The antibody Fv considered here covers a largely helical surface of the ribonuclease VapC, where aliphatic and aromatic side chains lie beside a stretch rich in arginine and lysine.

Target sequence: MVDTSVLIDPPPEAAMPEEASVAAITLAELVAGVHATRDPNERAARQDRLHRVQATLEALPFDAEAARAYGRVFAAITGAGRKARGKRAIDLLIAATALSVGLPLYTRNIDDFSGLEGVVDIVEVRA

Starting Fv: VH: QITLKESGPTLVKPTQTLTLTCTFSGFSLSYFRVSDSWIRQPPGKALEWLASILLNIINSYNPSLKSRLTVTKDTSKNQVVLTMTNMDPVDTATYYCARGKLDDFQYWGQGTLVTVSS VL: DIQMTQSPSSLSTSVGDRVTITCRASQDENYQLAWYQQKPGKAPKLLIYDADTLQSGVASRFSGSGSGTDFTFTISSLQPEDVATYFCQQGSPLSPTFGQGTKLEIK

Numbering runs sequentially along each chain, and antibody residues are labelled heavy or light. Initially, the heavy chain covers target Ile25, Ala28 and Ile90, while the light chain meets target Tyr70, Phe74 and Arg85. All structures are predicted, and each binding outcome is computed from them rather than measured. Every mutant is made from, and compared with, the best design so far, called the incumbent.

Q: What happens with serine in place of light Asp50?

A: Predicted affinity falls sharply. The aspartate forms a salt bridge with target Arg85, and the mutant cannot be placed reliably. Losing negative charge beside this basic stretch is a plausible cause.

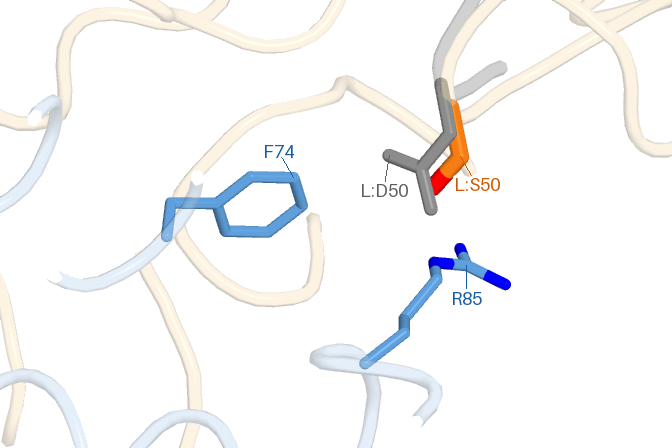
Serine in place of light Asp50 near target Phe74 and Arg85, with the old side chain gray, the new orange and the target blue. The close-ups each come from a single predicted structure, whose polar contacts are dashed; the description keeps to bonds found in a majority of the models.

Q: What about threonine in place of heavy Leu55, with aspartate in place of light Asn30?

A: This mutant ranks far lower. The leucine lies against target Ile25 and Ile90, and the asparagine against target Gly71. No dependable pose emerges, so lost hydrophobic packing and the added charge both remain suspects.

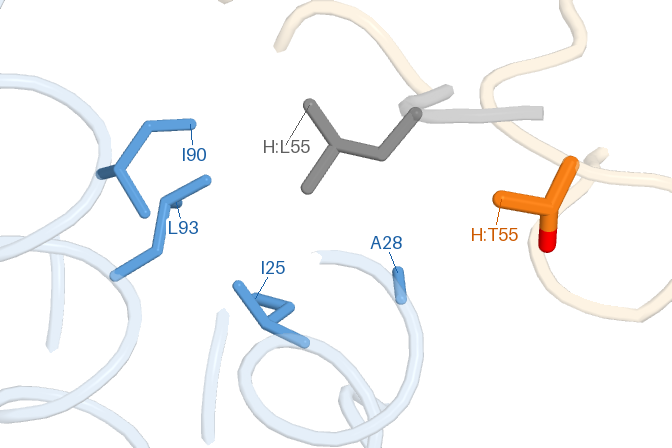
Threonine in place of heavy Leu55, overlaid on the incumbent's pose near target Ile25 and Ile90.

Q: How does leucine in place of heavy Arg33 fare with glutamate in place of heavy Asp103?

A: Predicted affinity decreases. In the incumbent, the arginine touches target Ile90 and the aspartate hydrogen-bonds to target Tyr70. The mutant's contacts are uncertain, and neither substitution can be blamed alone.

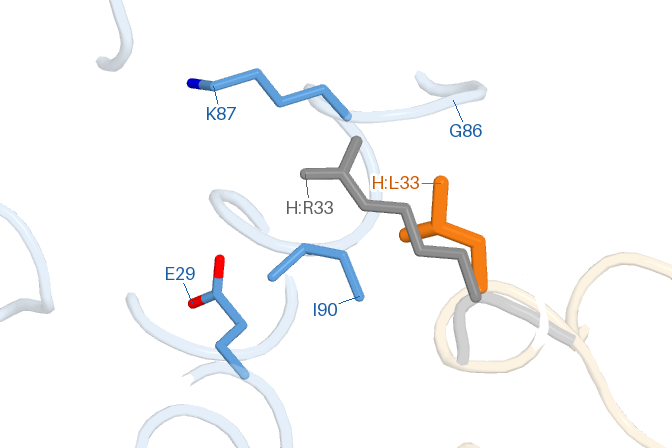
Leucine in place of heavy Arg33, near target Glu29, Lys87 and Ile90.

Q: What does glutamate in place of light Asp50 do?

A: Predicted affinity holds about level, and the aspartate stays. Glutamate gives up the bridge to target Arg85 and only grazes Lys83 and Ala84, while heavy Ser30 and Arg33 gain contacts with target Ala36 and Lys87, respectively. Considered alongside serine, this suggests that charge matters more than that particular bridge.

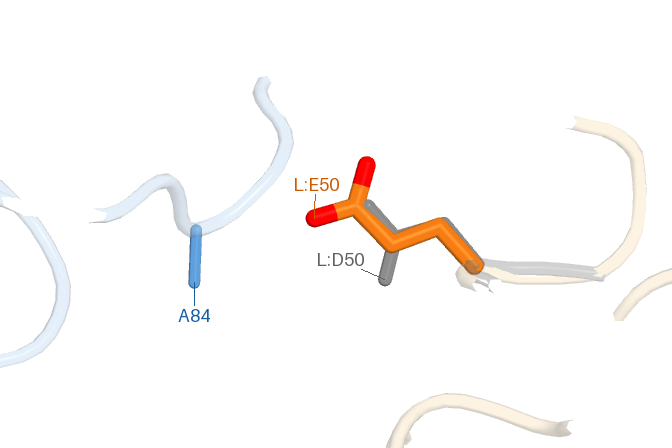
Glutamate in place of light Asp50 near target Ala84, with the incumbent overlaid on the new pose.

Q: What follows from valine in place of both heavy Phe32 and heavy Leu55?

A: The mutant ranks lower. The phenylalanine covers target Ala28, Glu29 and Ala32, and the leucine spans target Ile25 and Ile90. Valines may be too short for these roles, though there is no trustworthy pose to check.

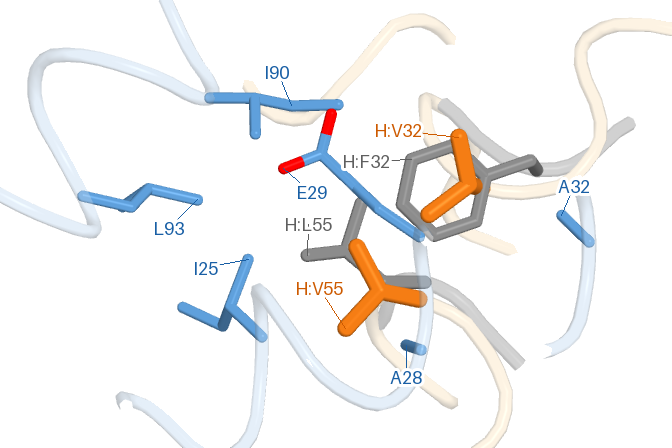
Valines in place of heavy Phe32 and Leu55, near target Ile25, Ala28 and Ile90.

Q: And leucine in place of heavy Phe32, with asparagine in place of heavy Leu102?

A: Predicted affinity decreases greatly. The pair removes a ring from the target helix and makes the residue facing target Leu93 polar. Either could weaken packing, but the mutant's placement is unresolved.

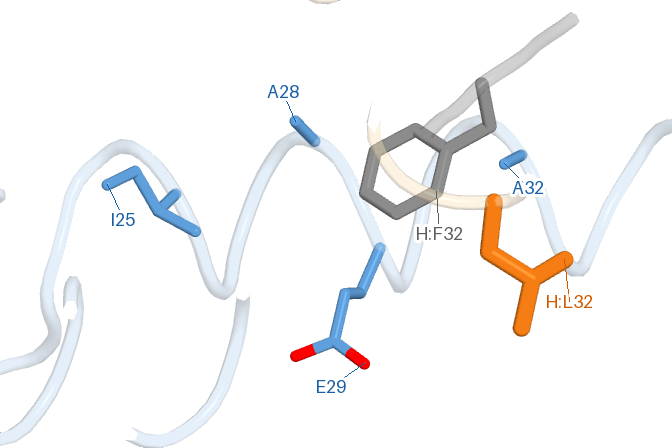
Leucine in place of heavy Phe32, overlaid on the incumbent's pose near target Ala28, Glu29 and Ala32.

Q: What comes of glutamate in place of heavy Asp103, with isoleucine in place of light Glu29?

A: Predicted affinity rises sharply, making this the incumbent. As the pose shifts, heavy 103 trades its hydrogen bond to target Tyr70 for contact with Ala89, and light 29 moves from target Arg68 to Phe74. Light Asp28 also reaches target Thr78, and light Leu94 reaches target Leu93. Isoleucine plausibly suits the aromatic surface, but the substitutions share the credit.

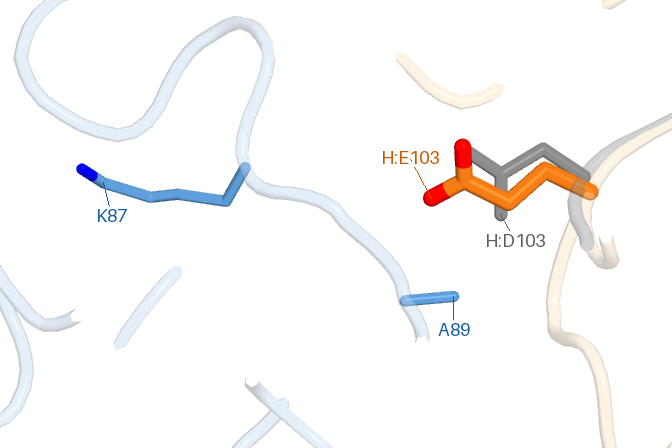
Glutamate in place of heavy Asp103 near target Lys87 and Ala89, with the previous binder overlaid on the new pose.

Q: How about tyrosine in place of heavy Leu29, with aspartate in place of light Leu94?

A: The pair ranks much lower. Heavy Leu29 has no stable target contact, whereas light Leu94 nestles among target Phe62, Ala67, Tyr70 and Leu93. A charge in that hydrophobic patch is probably costly, although no reliable pose confirms it.

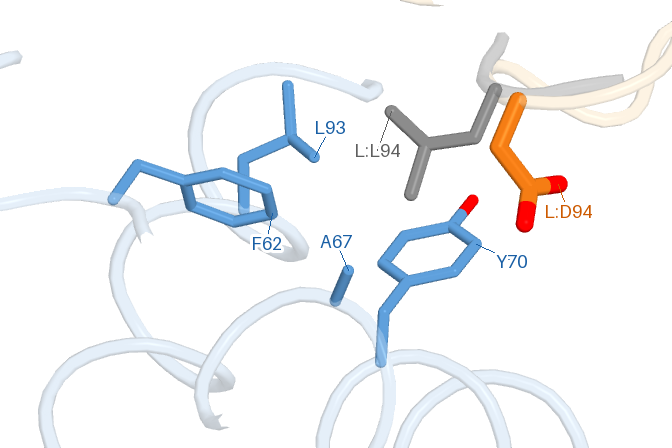
Aspartate in place of light Leu94, overlaid on the incumbent's pose near target Phe62, Tyr70 and Leu93.

Q: What is the effect of threonine in place of heavy Glu103?

A: The ranking hardly moves, so glutamate remains. It rests on target Ala89, while threonine merely brushes Arg85, Gly86 and Ala89. This pose apparently does not require an acid here.

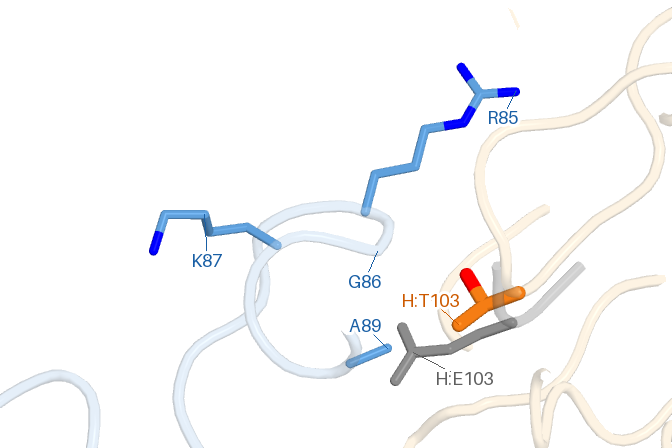
Threonine in place of heavy Glu103, near target Arg85, Gly86 and Ala89.

Q: What about asparagine in place of heavy Phe32, with glutamate in place of heavy Leu102?

A: Predicted affinity falls steeply. Glutamate keeps the leucine's partners, target Ala89 and Ile90, and hydrogen-bonds to their backbone. Asparagine, however, only skims target Ala32 and Ala36, where the ring covered Ala28, Glu29, Ala32 and Ile90. The pose shifts, separating heavy Leu55 from target Ile25, and light Ile29 and Gln32 from target Phe74. New polar contacts, including a salt bridge from heavy Arg33 to target Asp91, seem unable to repay the lost packing.

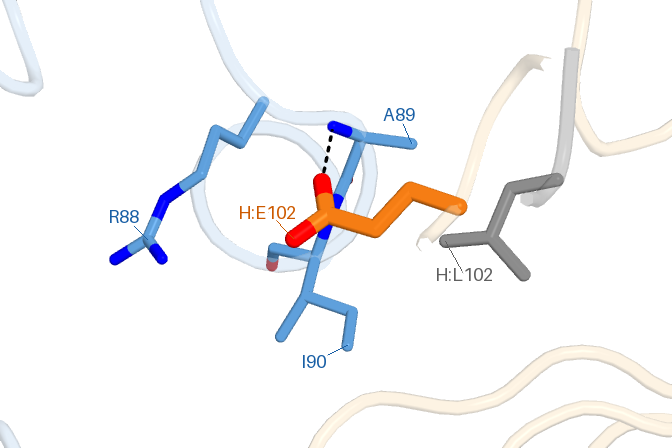
Glutamate in place of heavy Leu102, near target Arg88, Ala89 and Ile90.

Q: How does leucine in place of heavy Ile57 compare?

A: Predicted affinity is essentially unchanged, and isoleucine stays. Leucine retains target Ala24 and Ile25 but loses Ala28, suggesting some freedom in hydrophobic shape.

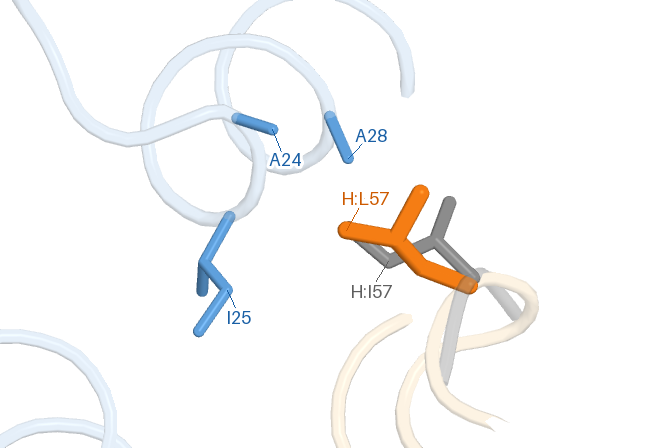
Leucine in place of heavy Ile57, near target Ala24, Ile25 and Ala28.

Q: What happens with glycine in place of heavy Arg33 and isoleucine in place of light Pro93?

A: This mutant ranks lower. Isoleucine adds target Ala89 and Leu93 to the proline's contact with Tyr70, but glycine loses the salt bridge to target Glu29 and most contact with Ile90. Heavy Ile57 also leaves target Ala28, and light Leu94 leaves target Leu93. Both substitutions could loosen their loops.

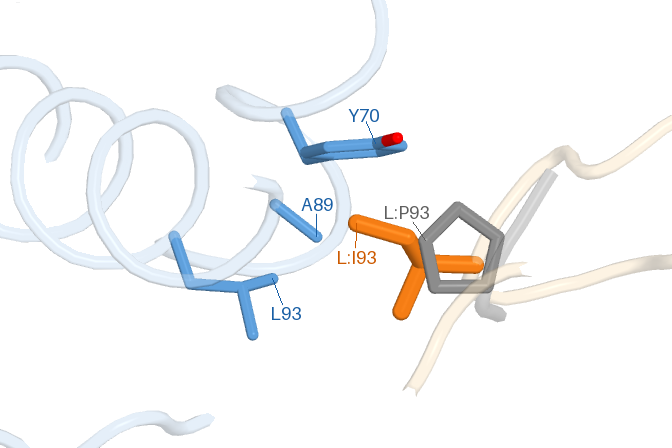
Isoleucine in place of light Pro93, near target Tyr70, Ala89 and Leu93.

Q: What does aspartate in place of heavy Tyr31 do?

A: Predicted affinity increases, and the substitution carries forward. Neither residue touches the target consistently, while light Ile29 and Asn30 lose target Phe74 and Thr78, respectively. The contacts do not explain the gain.

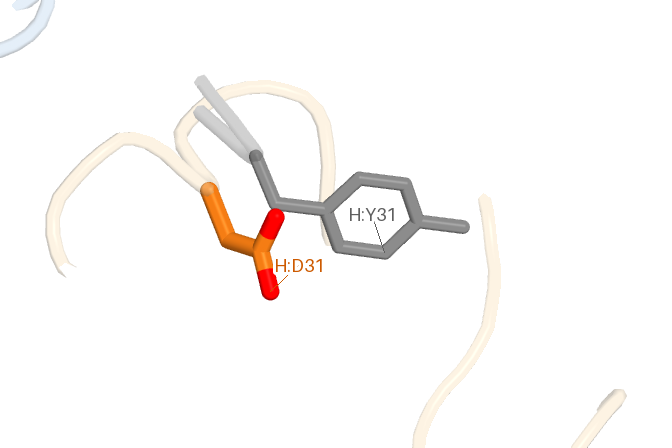
Aspartate in place of heavy Tyr31, with no target residue close enough to show.

Q: And glutamate in place of light Gln55, with asparagine in place of light Ser92?

A: The mutant ranks higher and becomes the incumbent. Glutamate forms a salt bridge with target Arg85, where glutamine had no lasting contact. Asparagine lies against target Tyr70 and Phe74, whereas serine scarcely reached Tyr70. Heavy Lys101 and Asp104 also engage target Arg85, and light Ile29 regains target Phe74, though heavy Arg33 loses its bridge to target Glu29. Either substitution, or both, may be responsible.

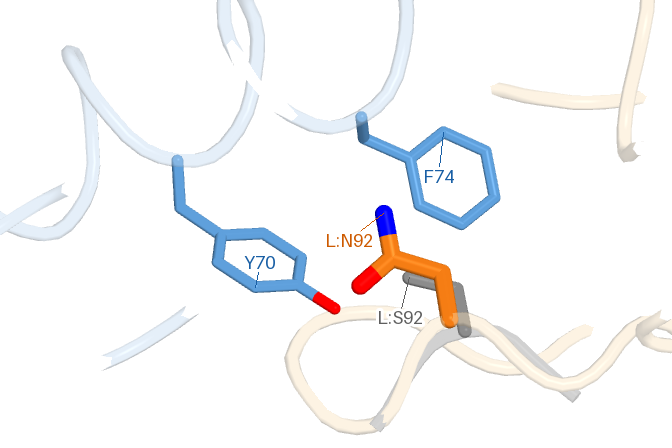
Asparagine in place of light Ser92, near target Tyr70 and Phe74.

Q: What results from leucine in place of heavy Ile58, with glycine in place of light Leu94?

A: Predicted affinity decreases sharply. Both original residues contact target Phe62 and Leu93. Glycine probably leaves a gap in that patch, but the pose is uncertain and the heavy substitution may contribute.

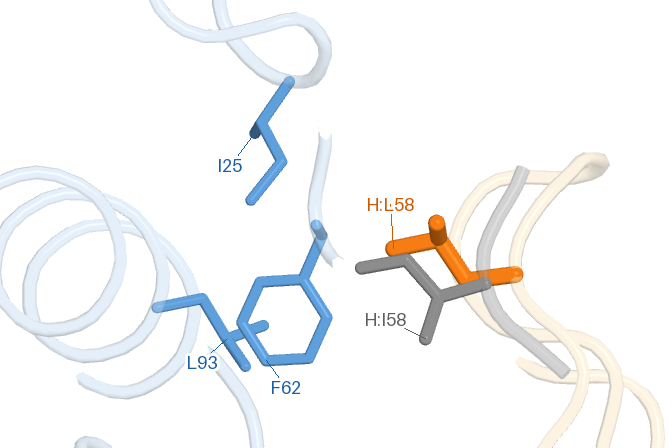
Leucine in place of heavy Ile58, overlaid on the incumbent's pose near target Ile25, Phe62 and Leu93.

Q: How does phenylalanine in place of light Ile29 fare?

A: It ranks far lower. Isoleucine sits against target Phe74, while phenylalanine finds no consistent partner. The larger ring may simply not fit.

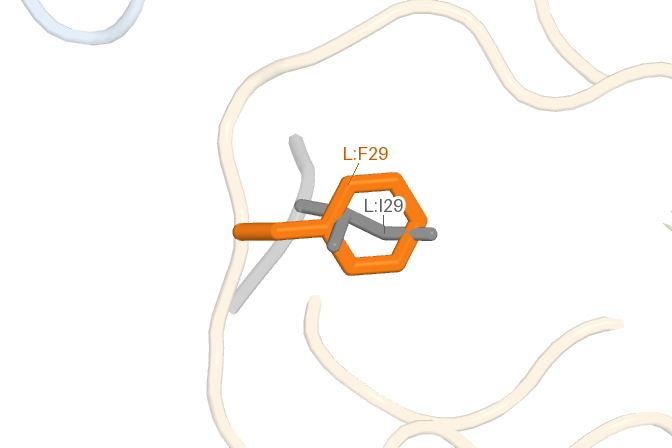
Phenylalanine in place of light Ile29, with the incumbent overlaid on the new pose and no target residue nearby.

The best design overall ranks far higher than the start. It carries aspartate in place of heavy Tyr31, glutamate in place of heavy Asp103, isoleucine in place of light Glu29, glutamate in place of light Gln55 and asparagine in place of light Ser92.

Its sequence: VH: QITLKESGPTLVKPTQTLTLTCTFSGFSLSDFRVSDSWIRQPPGKALEWLASILLNIINSYNPSLKSRLTVTKDTSKNQVVLTMTNMDPVDTATYYCARGKLEDFQYWGQGTLVTVSS VL: DIQMTQSPSSLSTSVGDRVTITCRASQDINYQLAWYQQKPGKAPKLLIYDADTLESGVASRFSGSGSGTDFTFTISSLQPEDVATYFCQQGNPLSPTFGQGTKLEIK

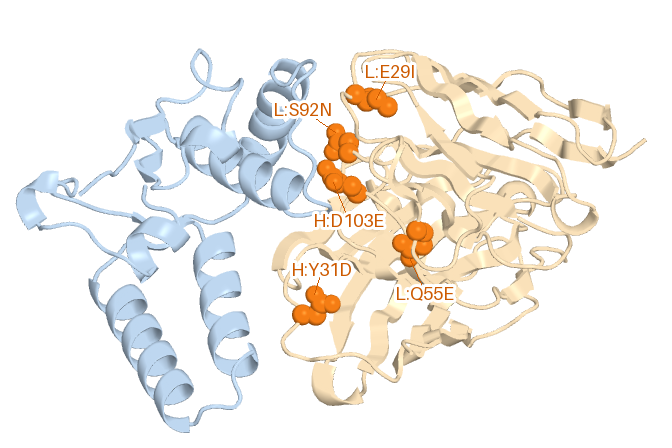
The final complex, with the target pale blue, the binder pale orange and the substituted side chains as orange spheres.

Against VapC, the predictions favor broad hydrophobic coverage: phenylalanine at heavy 32 over target Ala28 and Ala32, aliphatic side chains at heavy 55, 57, 58 and 102 around target Ile25 and Ile90, and leucine at light 94 against target Phe62 and Leu93. Near target Phe74, they favor light Ile29 and Asn92, although each arrives with a second substitution.

They also favor acids toward the basic stretch, with light Glu55 and heavy Asp104 pairing with target Arg85 and, in the starting design, a negative charge at light 50. Aspartate is preferred to tyrosine at heavy 31 for unclear reasons, while heavy 57 and 103 allow some variation. The predictions discourage phenylalanine at light 29 and, judging from paired substitutions, shrinking the main hydrophobic side chains or making them polar.